Variants of an antibody Fv against a DUF2849 domain-containing protein

The target was a DUF2849 domain-containing protein: MKLLTGNDLASGDVTWWTGAGWSRHVEDAVDVGEHGEATAREEEAARRVNGPYVIDATDTPEGPRPAHIKDRIRALGPTVRPDLTLKPADPNAGSWVI

The starting Fv, numbered sequentially along each chain (H: heavy, L: light, target residues unprefixed), was: VH: QVQLQESGPGLVKPSETLSLTCTVSGFGIDEGVIHWVRQAPGKGLEWLGVILYNGSSRYNTPFTSRLTISVDTSKNQFSLKLSSVTAADTAVYYCARLRYSALLHWGQGTLVTVSS VL: EIVLTQSPDFQSVTPKEKVTITCRASQSIGTNLHWYQQKPDQSPKLLIKHASILLSGIPSRFSGSGSGTDFTLTINSLEAEDAATYYCQQDYTKLPTFGQGTKLEIK

The two are predicted to dock like this:
């Protein structure tokens, strides 16, 4: 599967394309298939996202898992405080990244 | 713990504006992705639109001129306004929260009848 | 717009039988298809996401399969409480759409 990610223009937060808009949670991301690059261009041109790009991922029961560790780190948000991450109730957040 | 509850007037006259609220709890309203879906009596589900945590919205094509979806973070509320209603807008209206790539949490729905 | 066509529209079913409901998309949607159950006078309830991933708390008699254009929801041993209307929904595009529904009733 393929995910579309970028950064929110106002906050700089990492965002993920959900099919109809952007979410801070990778768990909400949709498989963009072959149209991900076109969607990225449309959303950037409309100034709804900064620096969008398509990544490879696998579909799991816990949600999409980015193929590269750099993108899994992006998906966690704040990592120095597990209680502040976008996965704060997941005791396996560190193992999910690896 | 996550709860969504729709509320509204129940009856709206033709040509007027239908106004609904979705009151939420159990998640940060500034993190929610909320969809609106309606269901005419005896019919299927129809997607109306979505609002993101940052207030951006997208509407289903037939509704772009009549539909407004908004958020009030101070009240933990999402709102839907549909202008110039007709009998065809009679339906149960749902708000639903996107989570884990699908519409996981649904409100109970509220019936709006458009009648003279 | 992606049209989802469900089959059958209606089925009268006997408890403990295997029930199969199909959903066909008008174009390939990968696995971006979800199944919902709606009982009379209730909100829809998510059963299966991404064609085949069963949600926590949903009975294991429910399963989903398919990719591309052809998808199937299976109830392996029907219970009386499974009498409901079932909807497929896609979010592959910016315009999410639902199938027309499949109503199951108990004989």
């Amino acid at each position: 599967m393929k995910l579309l990610t970028g950064n929110d223009l106002a906050s700089g937060d990492v965002t993920w394309w959900t099919g109809a808009g952007w979410s801070r949670h990778v768990e909400d991301a949709v498989d963009v298939g072959e149209h991900g690059e076109a969607t990225a261009r449309e959303e950037e041109a409309a100034r709804r996202v900064n620096g969008p790009y398509v990544i490879d991922a696998t579909d799991t029961p816990e949600g999409p898992r980015p193929a590269h560790i750099k993108d899994r780190i992006r998906a966690l948000g704040p990592t120095v405080r597990p209680d502040l991450t976008l996965k704060p109730a997941d005791p396996n957040a560190g193992s999910w990244v690896i | 713990q996550v709860q969504l509850q729709e509320s509204g007037p129940g009856l709206v006259k033709p040509s007027e504006t239908l106004s609904l609220t979705c009151t939420v709890s159990g998640f940060g309203i500034d993190e929610g992705v909320i969809h609106w879906v309606r269901q005419a009596p005896g019919k299927g589900l129809e997607w109306l639109g979505v609002i993101l945590y940052n207030g951006s919205s997208r509407y289903n094509t037939p509704f772009t001129s009549r539909l407004t979806i908004s958020v009030d973070t101070s009240k933990n509320q999402f709102s839907l306004k549909l202008s110039s209603v007709t009998a065809a807008d009679t339906a149960v209206y749902y708000c639903a929260r996107l989570r884990y790539s699908a519409l996981l949490h649904w409100g109970q729905g509220t019936l709006v009848t458009v009648s003279s | 717009e992606i049209v989802l066509t469900q089959s059958p529209d209606f089925q009268s079913v006997t408890p403990k039988e295997k029930v199969t409901i199909t959903c066909r998309a008008s174009q390939s949607i990968g696995t971006n298809l979800h199944w919902y159950q709606q009982k009379p006078d209730q909100s829809p309830k998510l059963l299966i996401k991404h064609a085949s991933i069963l949600l926590s708390g949903i009975p294991s008699r429910f399963s989903g399969s398919g990719s591309g254009t052809d998808f199937t929801l299976t109830i392996n041993s029907l219970e009386a409480e499974d009498a409901a209307t079932y909807y497929c929904q896609q979010d592959y595009t910016k315009l999410p759409t639902f199938g027309q529904g499949t109503k199951l009733e108990i004989k």

All structures and binding effects were computed rather than measured, and they may be mistaken.

The first design carried H:Y53N, replacing a CDR-H2 tyrosine that only grazed target R24. Relative to the starting Fv, its parent, the change weakened the predicted association. The asparagine could not be placed reliably, so the cause remained unclear.

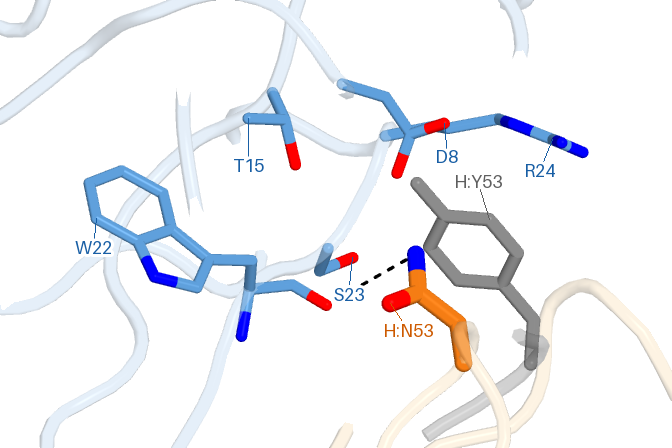
H:Y53N near target W22, S23 and R24, with the old side chain gray, the new one orange and target residues blue. Dashes in these pictures mark polar contacts in a single prediction; the text goes by what most predictions agree on, which may be fewer bonds.

H:S57H changed a CDR-H2 serine that had no stable contact with the target. It made for a better predicted binder and became the parent. The histidine also lacked a stable contact, but H:V33 gained packing against D28 and L:H50 against D31, suggesting an indirect effect.

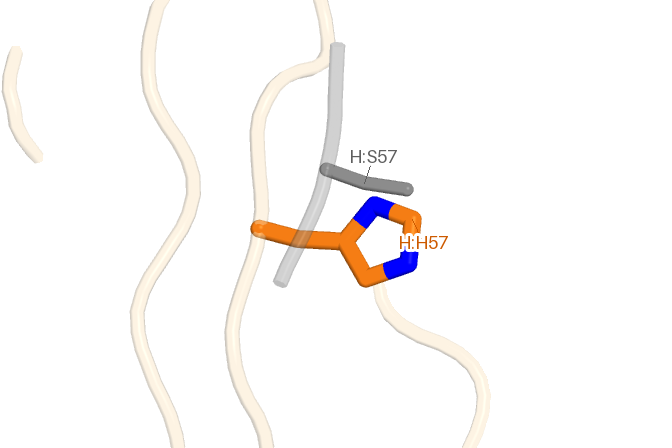
H:S57H, with no target residue near enough to be drawn.

L:K94Y replaced a CDR-L3 lysine that lay against W17 and formed salt bridges with E42 and E43. The change helped modelled binding and was carried forward. The tyrosine hydrogen-bonded to W17 and the helical T39 and packed against both and G19, while H:D30 gained a hydrogen bond to H25. An aromatic ring with a polar tip apparently suited this site better than a flexible cation.

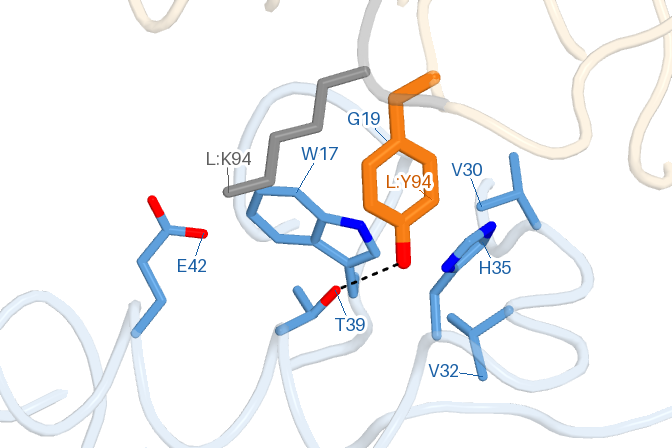
L:K94Y among target W17, G19, T39 and E42.

L:T31K + L:Y94K altered a CDR-L1 threonine with no lasting contact and the tyrosine bonded to W17 and T39. Predicted binding suffered. The lysine met W17 and paired with E42 but made neither hydrogen bond. Reversing the preceding change probably accounted for some of the loss, although L:T31K may have contributed.

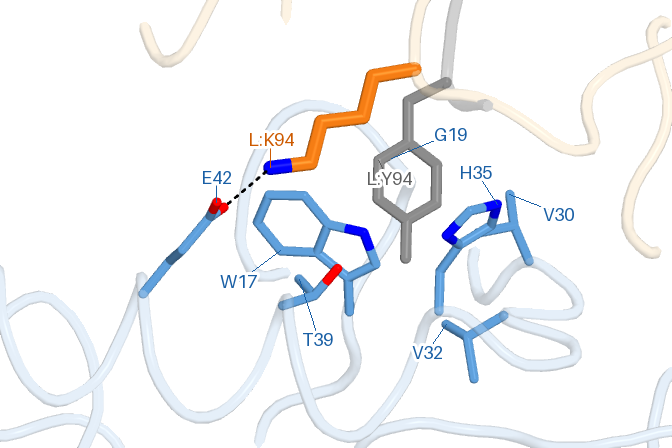
L:Y94K among target W17, G19, T39 and E42.

In H:V33Q + H:H57Y, the CDR-H1 valine had rested against T18 and D28, and the histidine had brushed A20. The design was expected to come out far behind the parent. The glutamine hydrogen-bonded to T18 and the W22 backbone, the tyrosine found no stable partner, and the pose shifted, separating H:L52 from A20 and G21. A longer polar side chain may have fitted poorly at H:33, but neither change was tested alone.

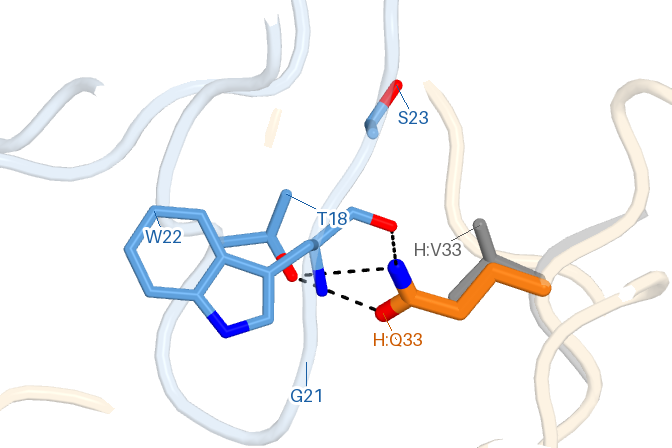
H:V33Q near target T18, G21, W22 and S23, with the old binder overlaid on the new pose.

H:R99N removed a CDR-H3 arginine that packed against E27 and formed a salt bridge with D28. It greatly weakened the computed association. The asparagine scarcely reached E27, and H:S101 lost its hydrogen bond to the A29 backbone. Although H:R97 now paired with D28, this acidic helical patch seemed to favor a long, positive side chain at H:99 itself.

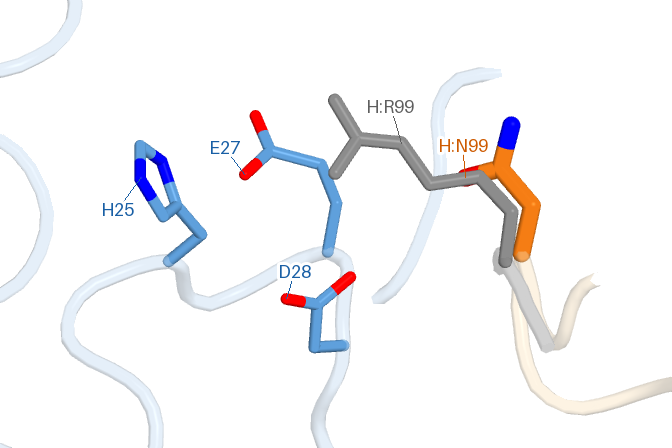
H:R99N beside target H25, E27 and D28.

H:V33G deleted the side chain that lay against T18 and D28. The result was a worse predicted binder. Glycine held no stable contact, and H:V50 and H:L52 both lost their packing against A20. The valine probably filled a small space and supported the neighboring CDR-H2 contacts.

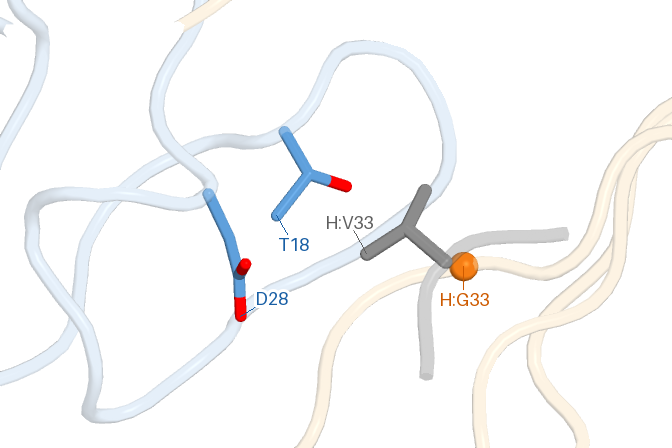
H:V33G beside target T18 and D28.

L:T31I changed only the CDR-L1 threonine, which had no persistent target partner. It hurt predicted binding. The isoleucine had no such partner either, so the contacts did not explain the result.

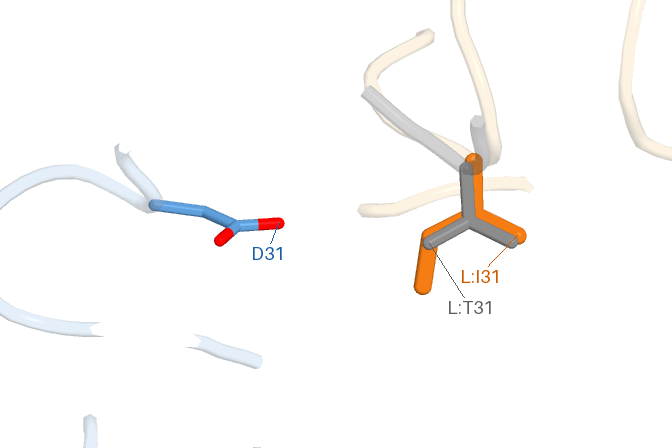
L:T31I near target D31.

H:R99Y + H:S101T replaced the arginine that engaged E27 and D28 and the serine bonded to the A29 backbone. Modelled binding declined. The tyrosine packed against E27 and the threonine against V30, but neither kept its predecessor's polar interaction. The loss was consistent with a preference for positive charge at H:99, though the two effects were not separated.

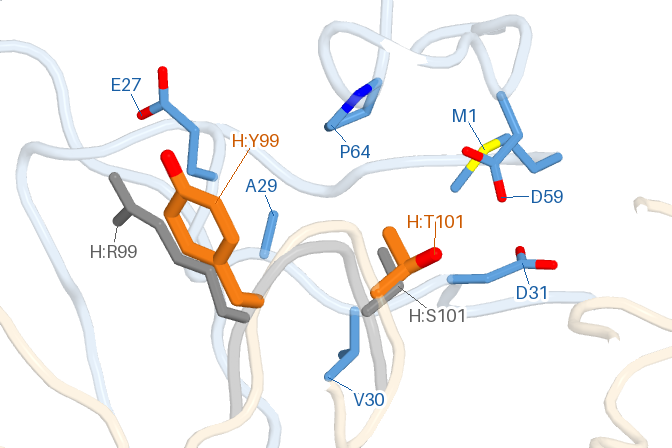
H:R99Y + H:S101T near target E27, A29, V30 and D31.

L:Y94S shortened the residue that contacted W17, G19 and T39. Prediction placed it far behind the parent. The serine touched W17 and made a backbone hydrogen bond with G19, but T39 was no longer engaged and the pose moved. A hydroxyl without the ring's reach and bulk appeared insufficient.

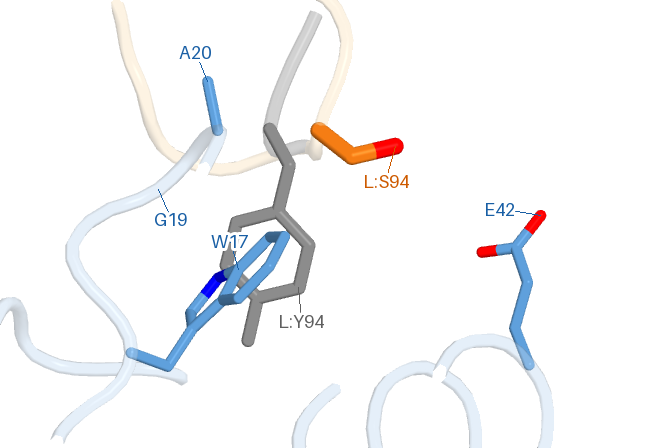
L:Y94S near target W17, G19, A20 and E42, with the old binder overlaid on the new pose.

H:Y100K + L:N32K changed a CDR-H3 tyrosine lying against E27, E62 and G63 and a CDR-L1 asparagine that packed against D31 and bonded to its backbone. The predicted association was essentially unaltered, and the parent was retained. H:K100 preserved a backbone hydrogen bond with E27 and the packing against E62 and G63, while L:K32 kept both D31 interactions. This continuity may explain why the pair was tolerated.

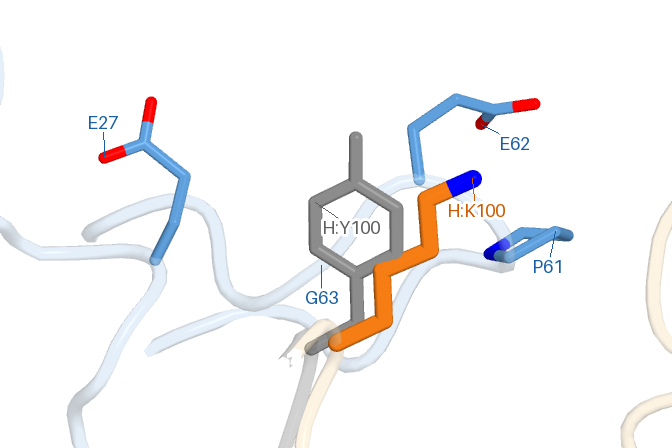
H:Y100K near target E27, P61, E62 and G63.

L:Y94M put methionine in place of the tyrosine bonded to W17 and T39. It made for a much worse predicted binder. At this position only the packing against W17 survived, and nearby L:Y92 lost its backbone hydrogen bond to H35. Hydrophobic bulk alone seemed no substitute for the ring and its hydroxyl.

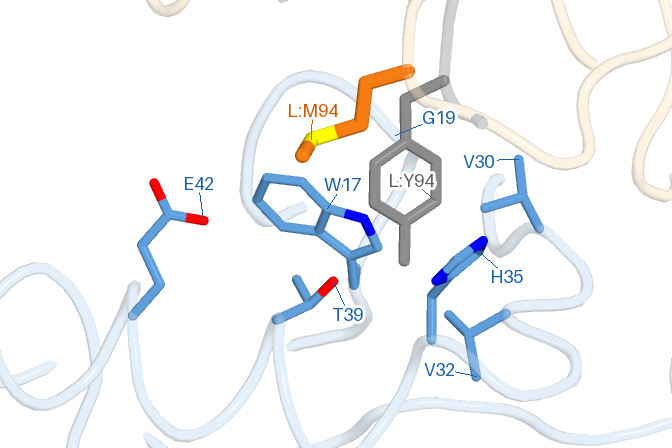
L:Y94M among target W17, G19, H35 and T39.

L:N32H + L:L55M altered the asparagine at D31 and a CDR-L2 leucine in marginal contact with P61. The pair helped computed binding, and this design became the parent. The histidine retained both D31 interactions, and the methionine packed against P61, which L:K49 no longer did. Closer contact with this loop proline was a plausible cause, but neither change could be credited alone.

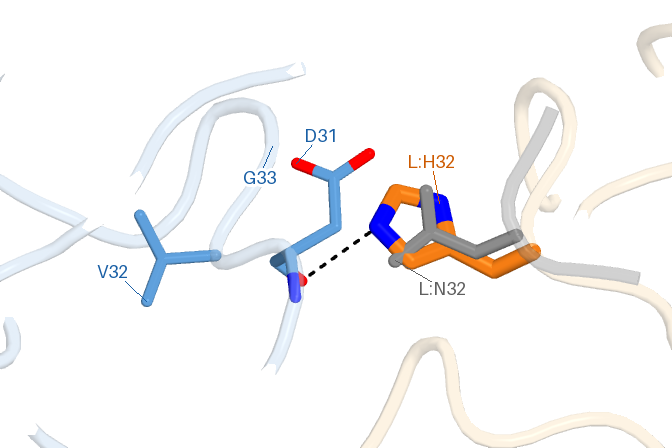
L:N32H beside target D31, V32 and G33.

H:V50I + H:S56D changed two CDR-H2 residues, a valine resting on A20 and a serine skimming A20 and G21. Predicted binding suffered. The isoleucine still met A20, and the aspartate only grazed A20, G21 and W22. Added bulk or charge may have suited this uncharged stretch of loop poorly, but the contacts gave no clear explanation.

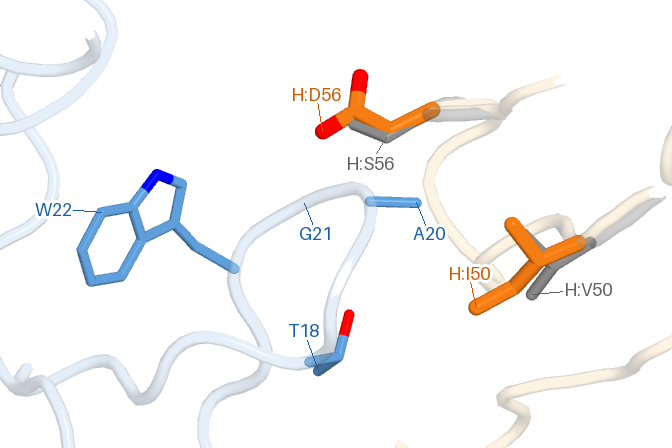
H:V50I + H:S56D near target T18, A20, G21 and W22.

H:E31I + L:Y94K replaced a CDR-H1 glutamate lying against H25 and the tyrosine spanning W17, G19 and T39. The design was expected to fall far behind the parent. The isoleucine kept the H25 contact, whereas the lysine held only a salt bridge with E42. Given the other L:94 variants, losing the tyrosine was the likelier cause, although H:E31I was not isolated.

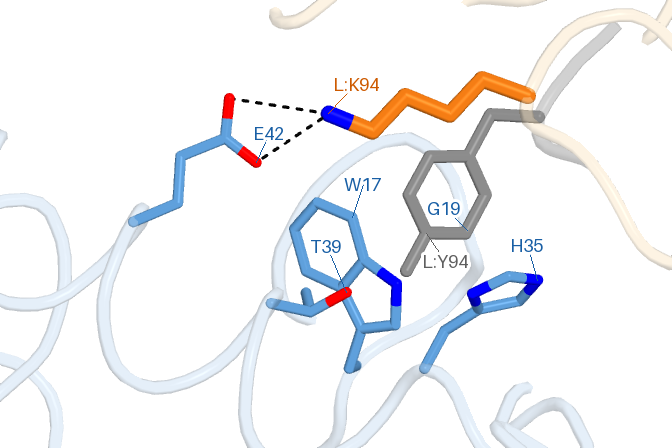
L:Y94K near target W17, G19, T39 and E42.

H:E31K + H:L98A changed the same glutamate and a CDR-H3 leucine packed against D28 and V30. Together they weakened the modelled association. The lysine stayed against H25, but the alanine lost V30 and hardly reached D28. Reduced packing at H:98 offered one explanation, and the charge reversal at H:31 could not be excluded.

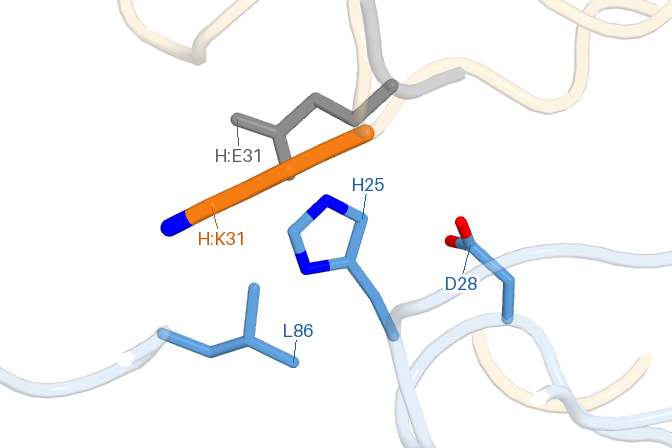
H:E31K near target H25, D28 and L86.

H:E31Q neutralized the glutamate beside H25. It made for an essentially unchanged predicted binder and was not kept. The glutamine maintained the packing, suggesting that this contact did not depend on a negative charge.

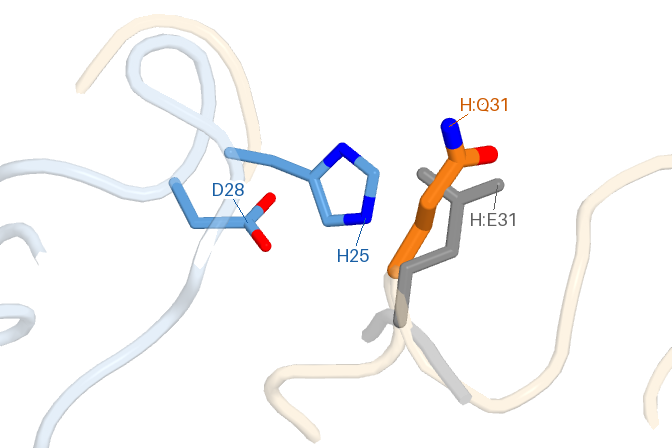
H:E31Q near target H25 and D28.

The best design was H:S57H + L:K94Y + L:N32H + L:L55M. It was predicted to bind far better than the starting Fv, and its interface was modelled with confidence.

Its sequence was: VH: QVQLQESGPGLVKPSETLSLTCTVSGFGIDEGVIHWVRQAPGKGLEWLGVILYNGSHRYNTPFTSRLTISVDTSKNQFSLKLSSVTAADTAVYYCARLRYSALLHWGQGTLVTVSS VL: EIVLTQSPDFQSVTPKEKVTITCRASQSIGTHLHWYQQKPDQSPKLLIKHASILMSGIPSRFSGSGSGTDFTLTINSLEAEDAATYYCQQDYTYLPTFGQGTKLEIK

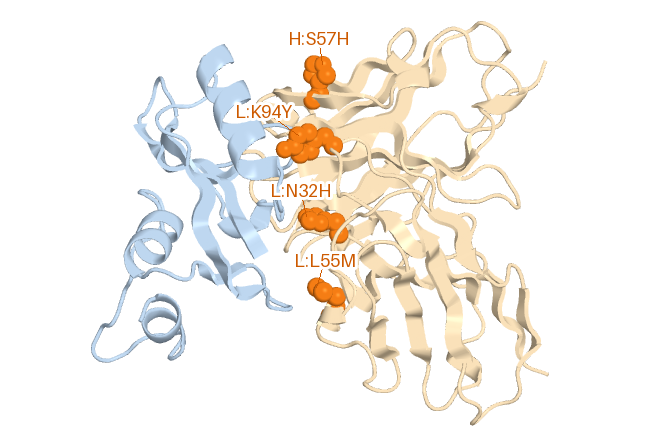
The whole final complex, with the target pale blue, the binder pale orange and side chains that differ from the start as orange spheres.

Overall, the predictions most clearly favored tyrosine at L:94, whose ring and hydroxyl engaged W17, G19 and T39, and arginine at H:99, facing the acidic E27 and D28. They also favored a compact hydrophobic valine at H:33, against T18 and D28. Paired changes gave weaker support for leucine at H:98 against D28 and V30, serine at H:101 bonded to A29, and histidine at L:32 with methionine at L:55, against D31 and P61 respectively. Histidine at H:57 and threonine at L:31 were preferred without a direct contact to explain why.

Glutamine at H:31 and the lysine pair at H:100 and L:32 were tolerated. The predictions disfavored lysine, serine or methionine at L:94, uncharged replacements at H:99, glycine at H:33 and asparagine at H:53. Less certainly, they argued against a longer polar residue at H:33 and against added bulk and negative charge beside the A20 to W22 loop.